# Side-chain replacements in a minibinder against a Frankia regulatory protein

The surface this binder covers is a patch of β-strands and adjoining loops on a regulatory protein from Frankia. Valine, alanine and other small side chains make up much of it, with exposed backbone and a few polar or charged groups among them. The binder, a 71-residue miniprotein with three helices, lays its first two helices against this patch.

Target sequence: MRVIPVNETLLTNVVAVSTATPDVDLDGKPKANRDGLPVHVVQVAVTYNGDASLLKVKVAGEPPKVSVGVPVALVGLTGTQWAMTDRHGISWSAREIRPLPAAPPPAAPPAGKN

Starting binder sequence: NSSAFQRALRIIFIILQKAPDLDELYELLDVLNEAYKTFKEKGKISPSDEKMYINVYKKIKKKIKEAEKQQ

In silico complex, binder last:
Amino acid sequence: MRVIPVNETLLTNVVAVSTATPDVDLDGKPKANRDGLPVHVVQVAVTYNGDASLLKVKVAGEPPKVSVGVPVALVGLTGTQWAMTDRHGISWSAREIRPLPAAPPPAAPPAGKN
Amino acid sequence: NSSAFQRALRIIFIILQKAPDLDELYELLDVLNEAYKTFKEKGKISPSDEKMYINVYKKIKKKIKEAEKQQ
Repeated sequence: MRVIPVNETLLTNVVAVSTATPDVDLDGKPKANRDGLPVHVVQVAVTYNGDASLLKVKVAGEPPKVSVGVPVALVGLTGTQWAMTDRHGISWSAREIRPLPAAPPPAAPPAGKN
Repeated sequence: NSSAFQRALRIIFIILQKAPDLDELYELLDVLNEAYKTFKEKGKISPSDEKMYINVYKKIKKKIKEAEKQQ
């Protein structure tokens, strides 16, 4: 399995920390996917099991309308492991990066709890 | 109202606690500075947000210096 699906429902504190920017190669040339759709990157913070990370999440087609600090849903999140002679990593892609409703409530404590 | 900026700062601070490597530290610094620039241009940074930004910025710079010393 080259493309590994992620269970994004297990991620918490999913927040965009950049706007969408074009994915470019080393020469600054815009990248497109296999269907010729433009690819954009959003930097997204995620938390899993108390471990917080910064992901560069790629999405093809219309650039997501996100801004810094906006909670988002990563729809159809996948990881593709890549390896070269002396380097390796994971390329993150989503079918959609959906902004959550404006100013979603902070994680409020349950009523009557202190 | 700067709740989005505070959310970004808090998350950057949490990631910073996970002992990022030098490349990650520079990425966090870029993300932090772009967030600050964006919200400052909108006039949406409170004095307490400014103080929090300065504290996070100094901590990233300190960790960068520490990582470069251990090479």

Every structure here is computed, and every gain, loss or lack of change in binding is an estimate rather than a measurement.

In the starting model, helix 1 of the binder supplies most of the contacts. Its A4 rests on target G69, and R7 lies against target V15 and P71 while hydrogen bonding to the G69 backbone. Further along, I11 meets target V15 and A45, I14 and I15 cover target A52, I15 also reaches S53, and K18 hydrogen bonds to the backbone of target G50. On helix 2, binder E27 forms a salt bridge with target K56, V31 touches target V17, and F39 touches target V68.

Each design below is built from the best design so far and compared with it. Replacements always refer to the binder.

## R7H/K18Y/V31E

With R7H/K18Y/V31E, predicted binding is much weaker. The design has no reliable docked model, so only the original contacts can guide an explanation. Histidine is shorter than the arginine that reaches target G69, tyrosine lacks the flexible amine that binds target G50, and glutamate brings a charge to a nonpolar contact with target V17. Any of these could be costly, and their effects cannot be separated here.

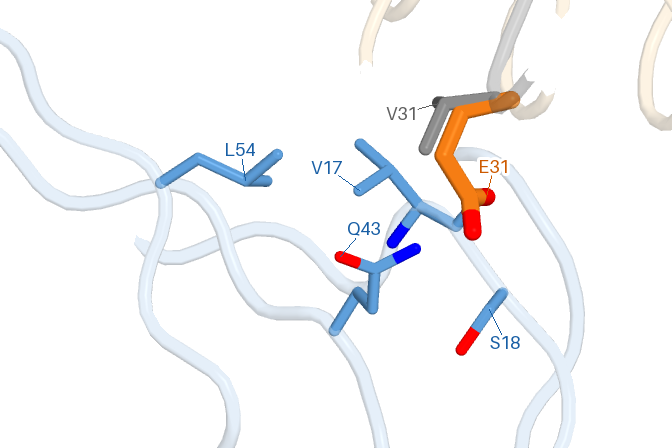
V31E, laid onto the earlier design's pose near target V17, Q43 and L54, with the old side chain in gray, the new one in orange and target residues in blue. Each close-up shows one of several predicted models, with close polar atoms joined by dashes; some don't hold up in repeat predictions, and the text doesn't count them.

## R7K

R7K is predicted to be strongly deleterious, and the binder can no longer be placed with confidence. Lysine keeps the positive charge, so charge alone appears insufficient. Arginine ends in a flat guanidinium group with several hydrogen-bond donors, which may be what lets it lie against target V15 and P71 while also binding the G69 backbone.

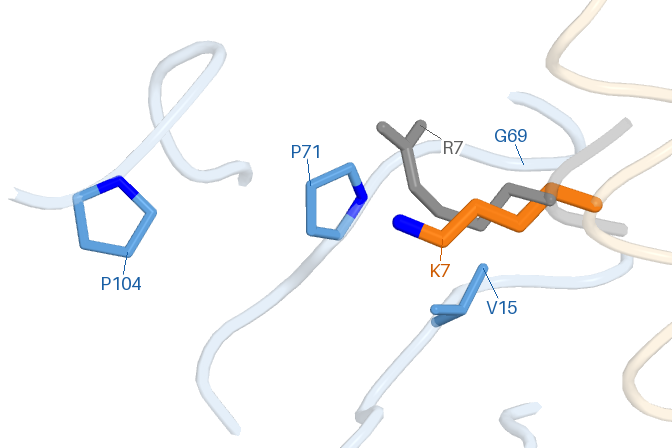
R7K beside target V15, G69 and P71.

## R7T

Predicted binding is weaker with R7T, again without a dependable pose. Threonine is probably too short to reproduce the arginine's combination of packing and backbone hydrogen bonding. Why it fares less badly than lysine is unclear.

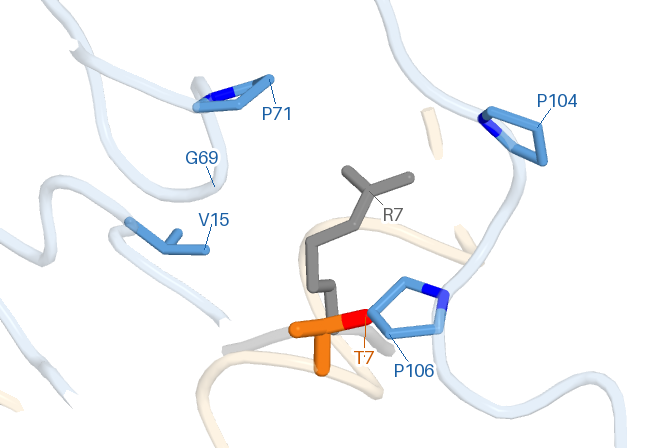
R7T with target V15, G69 and P71 nearby.

## R7E/K18G

The pair R7E/K18G is predicted to be very damaging, and the binder's position is uncertain. A glutamate carboxylate cannot donate the hydrogen bond that arginine offers to target G69. Glycine removes the side chain that binds target G50 and also tends to destabilize helices. The loss may come from either replacement or both.

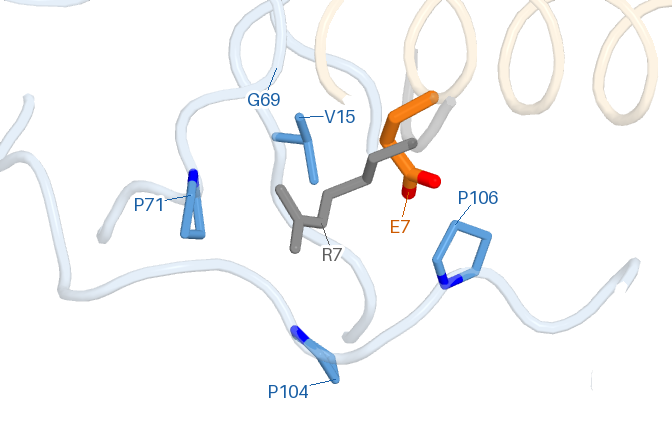
R7E near target V15, G69 and P71.

## V31T

V31T gives weaker predicted binding and no trustworthy model of the complex. Threonine has nearly the shape of valine, with a hydroxyl in place of one methyl group. Since the original valine touches target V17, the likely lesson is that this spot prefers a nonpolar surface: a hydroxyl shielded from water is costly unless it finds a partner.

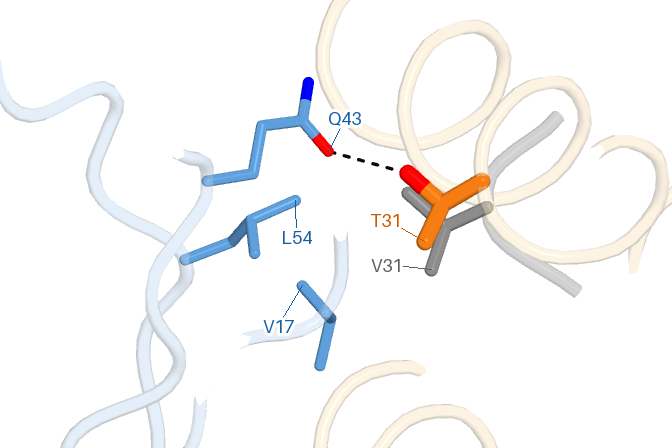
V31T next to target V17, Q43 and L54.

## K18L

K18L is predicted to be deleterious, and it too leaves the pose unresolved. Leucine offers hydrocarbon but cannot donate a side-chain hydrogen bond to target G50 as lysine does. This suggests that a purely nonpolar residue is a poor match for this end of the site. The starting sequence remains the best design so far.

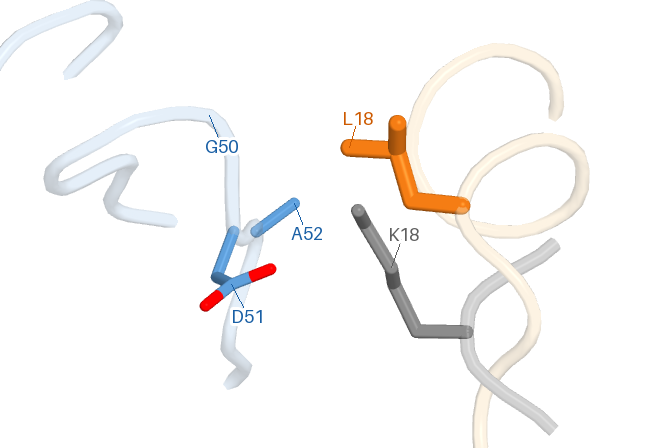
K18L alongside target G50, D51 and A52.

## A4D

With A4D, predicted binding is stronger. Aspartate rests on target G69 just as alanine does, so the contacts do not explain the gain. One possibility is helix stability, because a negative charge in the first turn interacts favorably with the helix dipole and its unpaired backbone NH groups. A4D is carried forward.

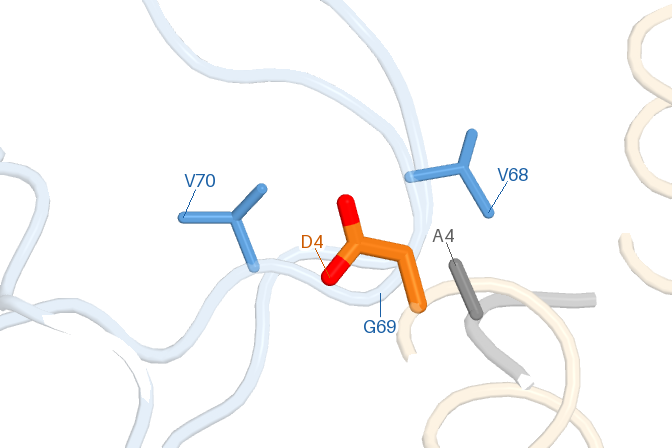
A4D by the target loop of V68, G69 and V70.

## R10F/F39Y

R10F/F39Y is predicted to be neutral. On binder helix 1, R10 touches P106 in the target's proline-rich tail, and phenylalanine extends that contact to P109 and P110. Tyrosine at binder position 39 keeps the packing on target V68 and adds a hydrogen bond to its backbone, while binder E27 gains one to target Q43. Aromatic rings often pair well with prolines, but such a tail is probably mobile, and extra contacts need not improve a design. This pair is not kept.

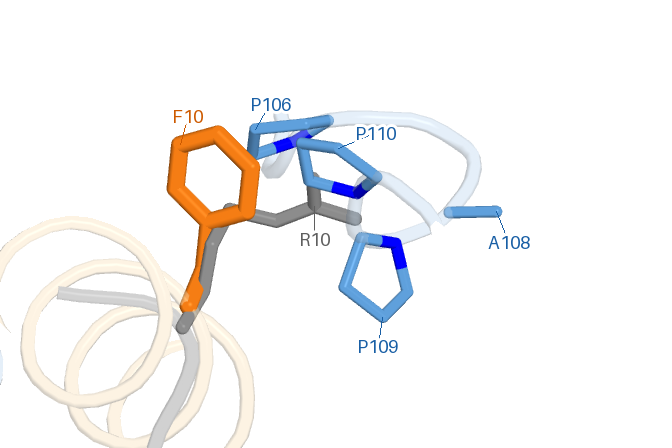
R10F with target P106, P109 and P110.

## I11M/F39Y

I11M/F39Y is predicted to be beneficial. In the best design so far, binder I11 sits against target N13 and A45. Methionine holds on to both and takes in V15 as well, plausibly because its longer, unbranched chain adapts to this shallow surface. Y39 again adds a hydrogen bond to the target V68 backbone, and binder M52 now touches target P110.

The earlier neutral design also contains F39Y, which makes methionine an appealing explanation, but neither replacement is tested alone. Both are carried forward.

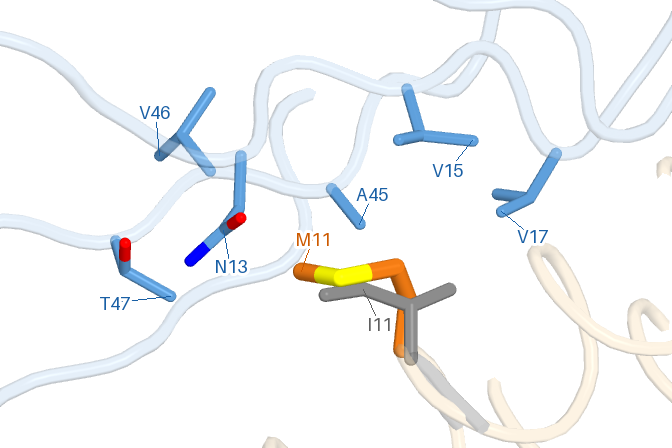
I11M among target N13, V15 and A45.

## S48A/Y53H

Predicted binding is essentially unchanged by S48A/Y53H. Both positions belong to binder helix 3 and have no consistent contact with the target, before or after. Binder R10 and M52 lose touch with target P110 at no apparent cost, suggesting that this tail contact matters little. The replacements are dropped.

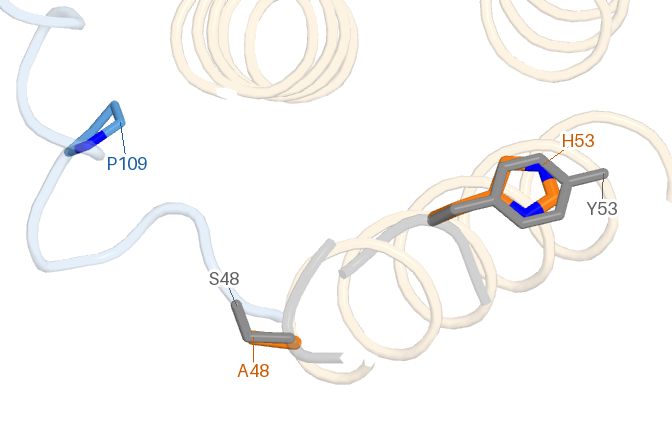
S48A and Y53H, with target P109 drawn.

## E50L/K51A/K59R

The combination E50L/K51A/K59R is predicted to be tolerated, with no advantage. It removes two charges from helix 3 and swaps one basic residue for another, all at positions that stay out of the interface. The same contacts with target P110 disappear, and the best design so far is unchanged.

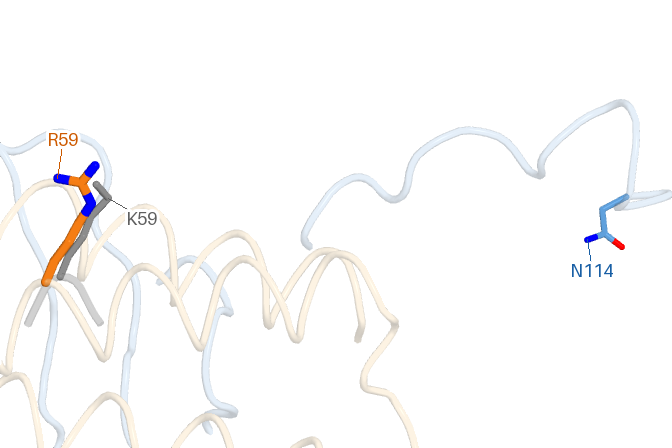
K59R, with target N114 drawn.

## R10Y/Q17L/E27F

R10Y/Q17L/E27F makes predicted binding far weaker. Binder position 10 moves from target P110 to P106 and P109, while position 17 makes no lasting contact as either glutamine or leucine. On helix 2, phenylalanine exchanges the salt bridge with target K56 for packing against Q43, L54 and K56.

Contacts also vanish elsewhere: binder I15 leaves target A45, K18 leaves A52, and M52 leaves P110. Helix 1 may therefore sit less snugly, though no single replacement can be blamed.

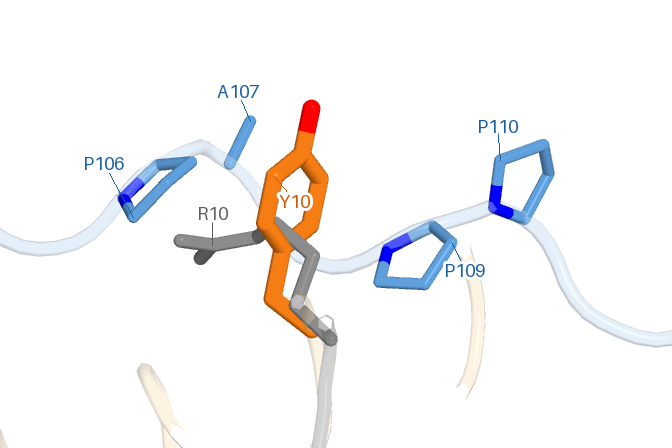
R10Y near target P106, P109 and P110.

## S46T

S46T is predicted to be neutral. It adds a methyl group in the binder loop before helix 3, where neither serine nor threonine engages the target. Binder R10 and M52 once more let go of target P110, and the replacement is not retained.

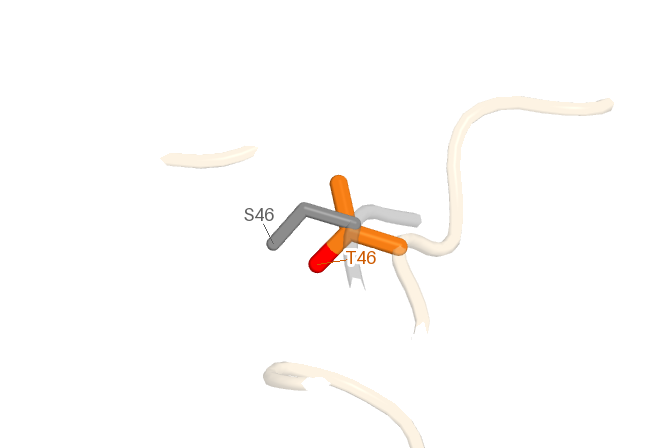
S46T, with no target residue close enough to be drawn.

## F5L/G43H/D49E

Predicted binding is stronger with F5L/G43H/D49E. These positions lie in binder helix 1, a loop and helix 3, respectively, and none contacts the target steadily before or after. Instead, the pose shifts. On helix 2, binder V31 gains contact with target L54, and A35 and T38 settle against target V68. Meanwhile binder R7 loses a hydrogen bond to the backbone of target A103, R10 leaves P110, and Y39 gives up its hydrogen bond to V68.

The gain may reflect better seating of helix 2, brought about indirectly by changes within the binder. The responsible replacement is unknown, and all three pass into the best design so far.

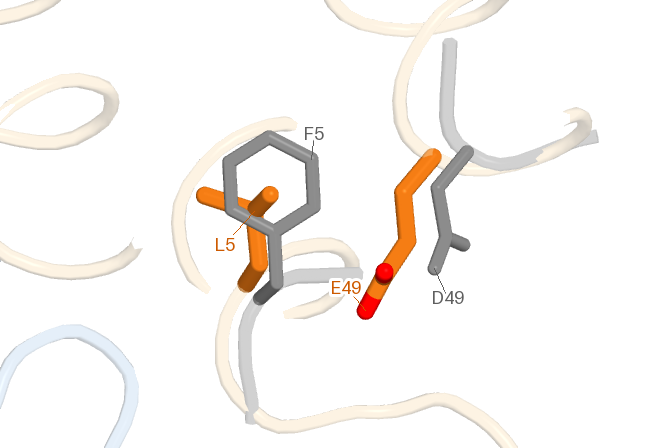
F5L and D49E, with no target residue near enough to be drawn.

## D4Q/I15T/K18G

D4Q/I15T/K18G is predicted to be highly damaging. Glutamine still touches target G69 but lacks the aspartate's charge. Binder I15 spans target A45, A52, S53 and L54, whereas the smaller, more polar threonine keeps only A52 and S53. Glycine at position 18 loses both the hydrogen bond to target G50 and the packing on D51 and A52. Binder I14 gains contact with A52, yet the thinner coverage from this part of helix 1 is a plausible cause of the decline.

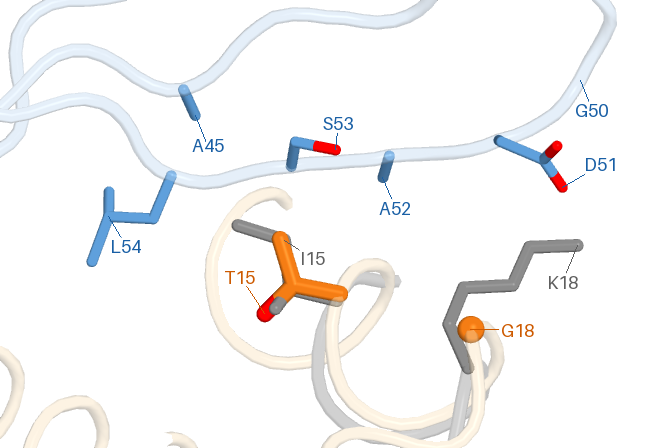
I15T and K18G opposite target A45, G50, D51, A52, S53 and L54.

## E27W

With E27W, predicted binding stays about the same. The salt bridge to target K56 gives way to a hydrogen bond with Q43 and packing across Q43, L54, L55 and K56. The broad indole ring seems to compensate for the lost charge pair. This also cautions against blaming the R10Y/Q17L/E27F result on loss of the salt bridge alone. Glutamate stays.

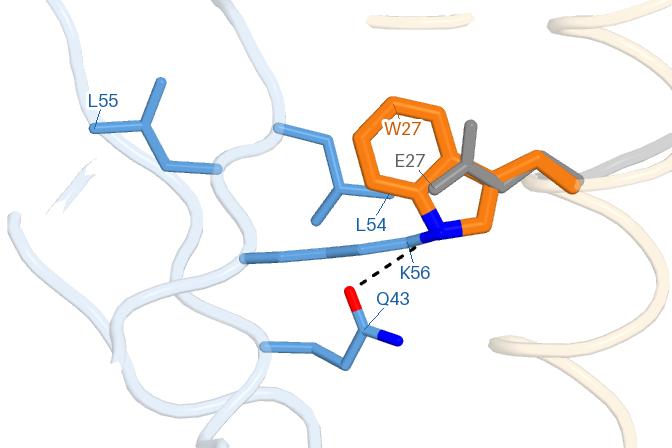
E27W against target Q43, L54, L55 and K56.

## R10F/K18T

R10F/K18T is predicted to be neutral. Binder R10 has no stable contact at this stage, and phenylalanine picks up target P106, A107 and P109. Threonine keeps the lysine's contact with target A52 but loses D51 and the hydrogen bond to G50. Elsewhere, binder R7 regains its bond to the target A103 backbone, I14 packs against A52, and V31 leaves Q43.

Gains may be offsetting losses, but the lysine is evidently not indispensable in this setting. Neither replacement is kept.

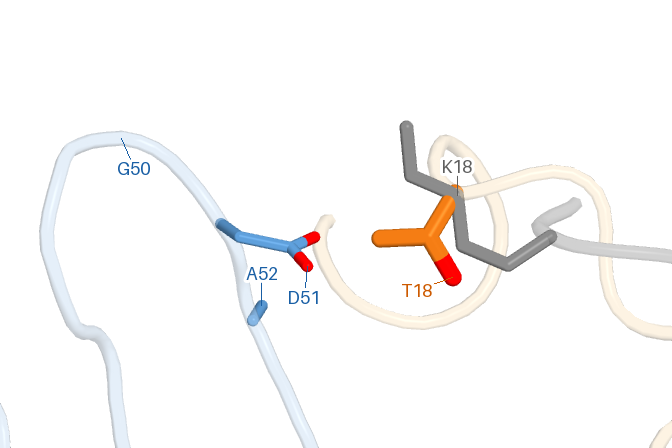
K18T close to target G50, D51 and A52.

## D4T

D4T is predicted to be deleterious. Threonine preserves the contact with target G69 and adds a hydrogen bond to the V68 backbone, while binder I14 gains packing on target A52. These contacts do not account for the loss. As with A4D, the result would fit a benefit from negative charge at the start of the helix, so aspartate is retained.

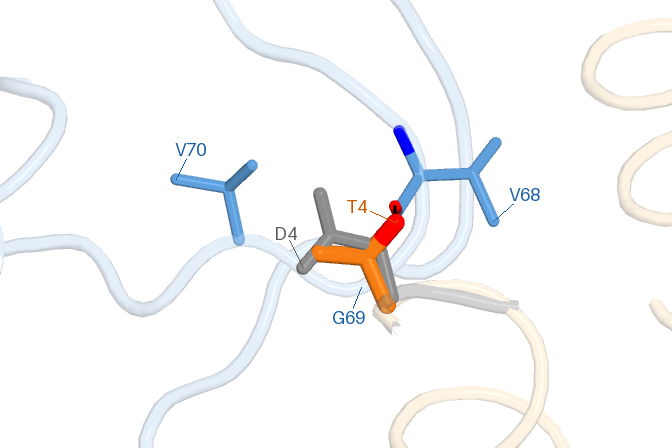
D4T beside target V68, G69 and V70.

## I14Q/Y57A

I14Q/Y57A is predicted to be tolerated, without improvement. Binder I14 only grazes target A52, and glutamine similarly skims T47 and A52. Position 57 on helix 3 stays clear of the target. Binder K18 gains a salt bridge with target D51, while V31 loses contact with L54. Both replaced positions appear peripheral to binding, and the pair is set aside.

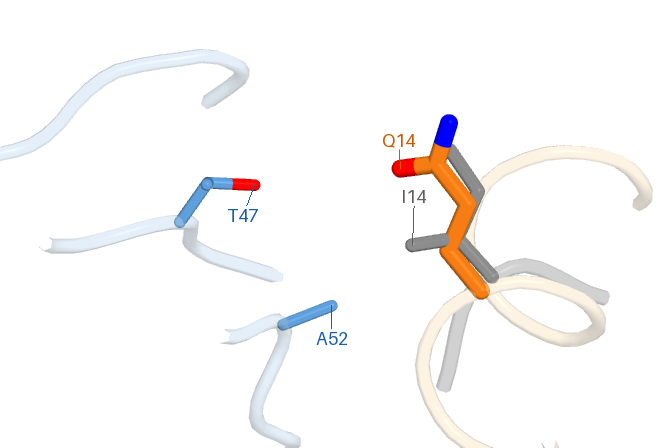
I14Q near target T47 and A52.

## The best design overall

The best design carries A4D/F5L/I11M/F39Y/G43H/D49E. Its predicted binding is much stronger than that of the starting sequence, and its interface is modelled with confidence.

Final binder sequence: NSSDLQRALRMIFIILQKAPDLDELYELLDVLNEAYKTYKEKHKISPSEEKMYINVYKKIKKKIKEAEKQQ

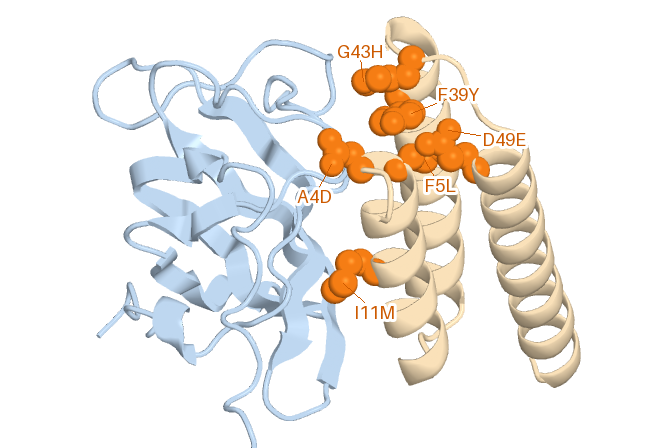
The whole final complex, with the target in pale blue, the binder in pale orange and the side chains that differ from the start as orange spheres.

## What this target wants from a binder

On binder helix 1, the predictions most clearly favor arginine at position 7, lying against target V15 and P71 and bonding to the G69 backbone. They prefer aspartate at position 4 over alanine or threonine. Nonpolar side chains appear to suit the middle of the site, with M11 on target N13, V15 and A45, and I15 across A45, A52, S53 and L54, although neither position is varied alone. Lysine at 18 is a sound choice for target G50, D51 and A52, with threonine tolerated alongside R10F.

On helix 2, the models favor nonpolar valine at 31 against target V17, Q43 and L54, and the best pose brings A35 and T38 onto target V68. Position 27 accepts either glutamate pairing with target K56 or tryptophan packing around it.

The predictions argue against replacing R7, even with lysine, making position 31 polar, or putting leucine at 18. Designs with glycine at 18 also fare poorly, though always with other replacements present. Extra contacts with the proline-rich tail bring no clear predicted benefit. Positions away from the interface are mostly permissive, but they deserve attention because they can change how the binder sits on the target.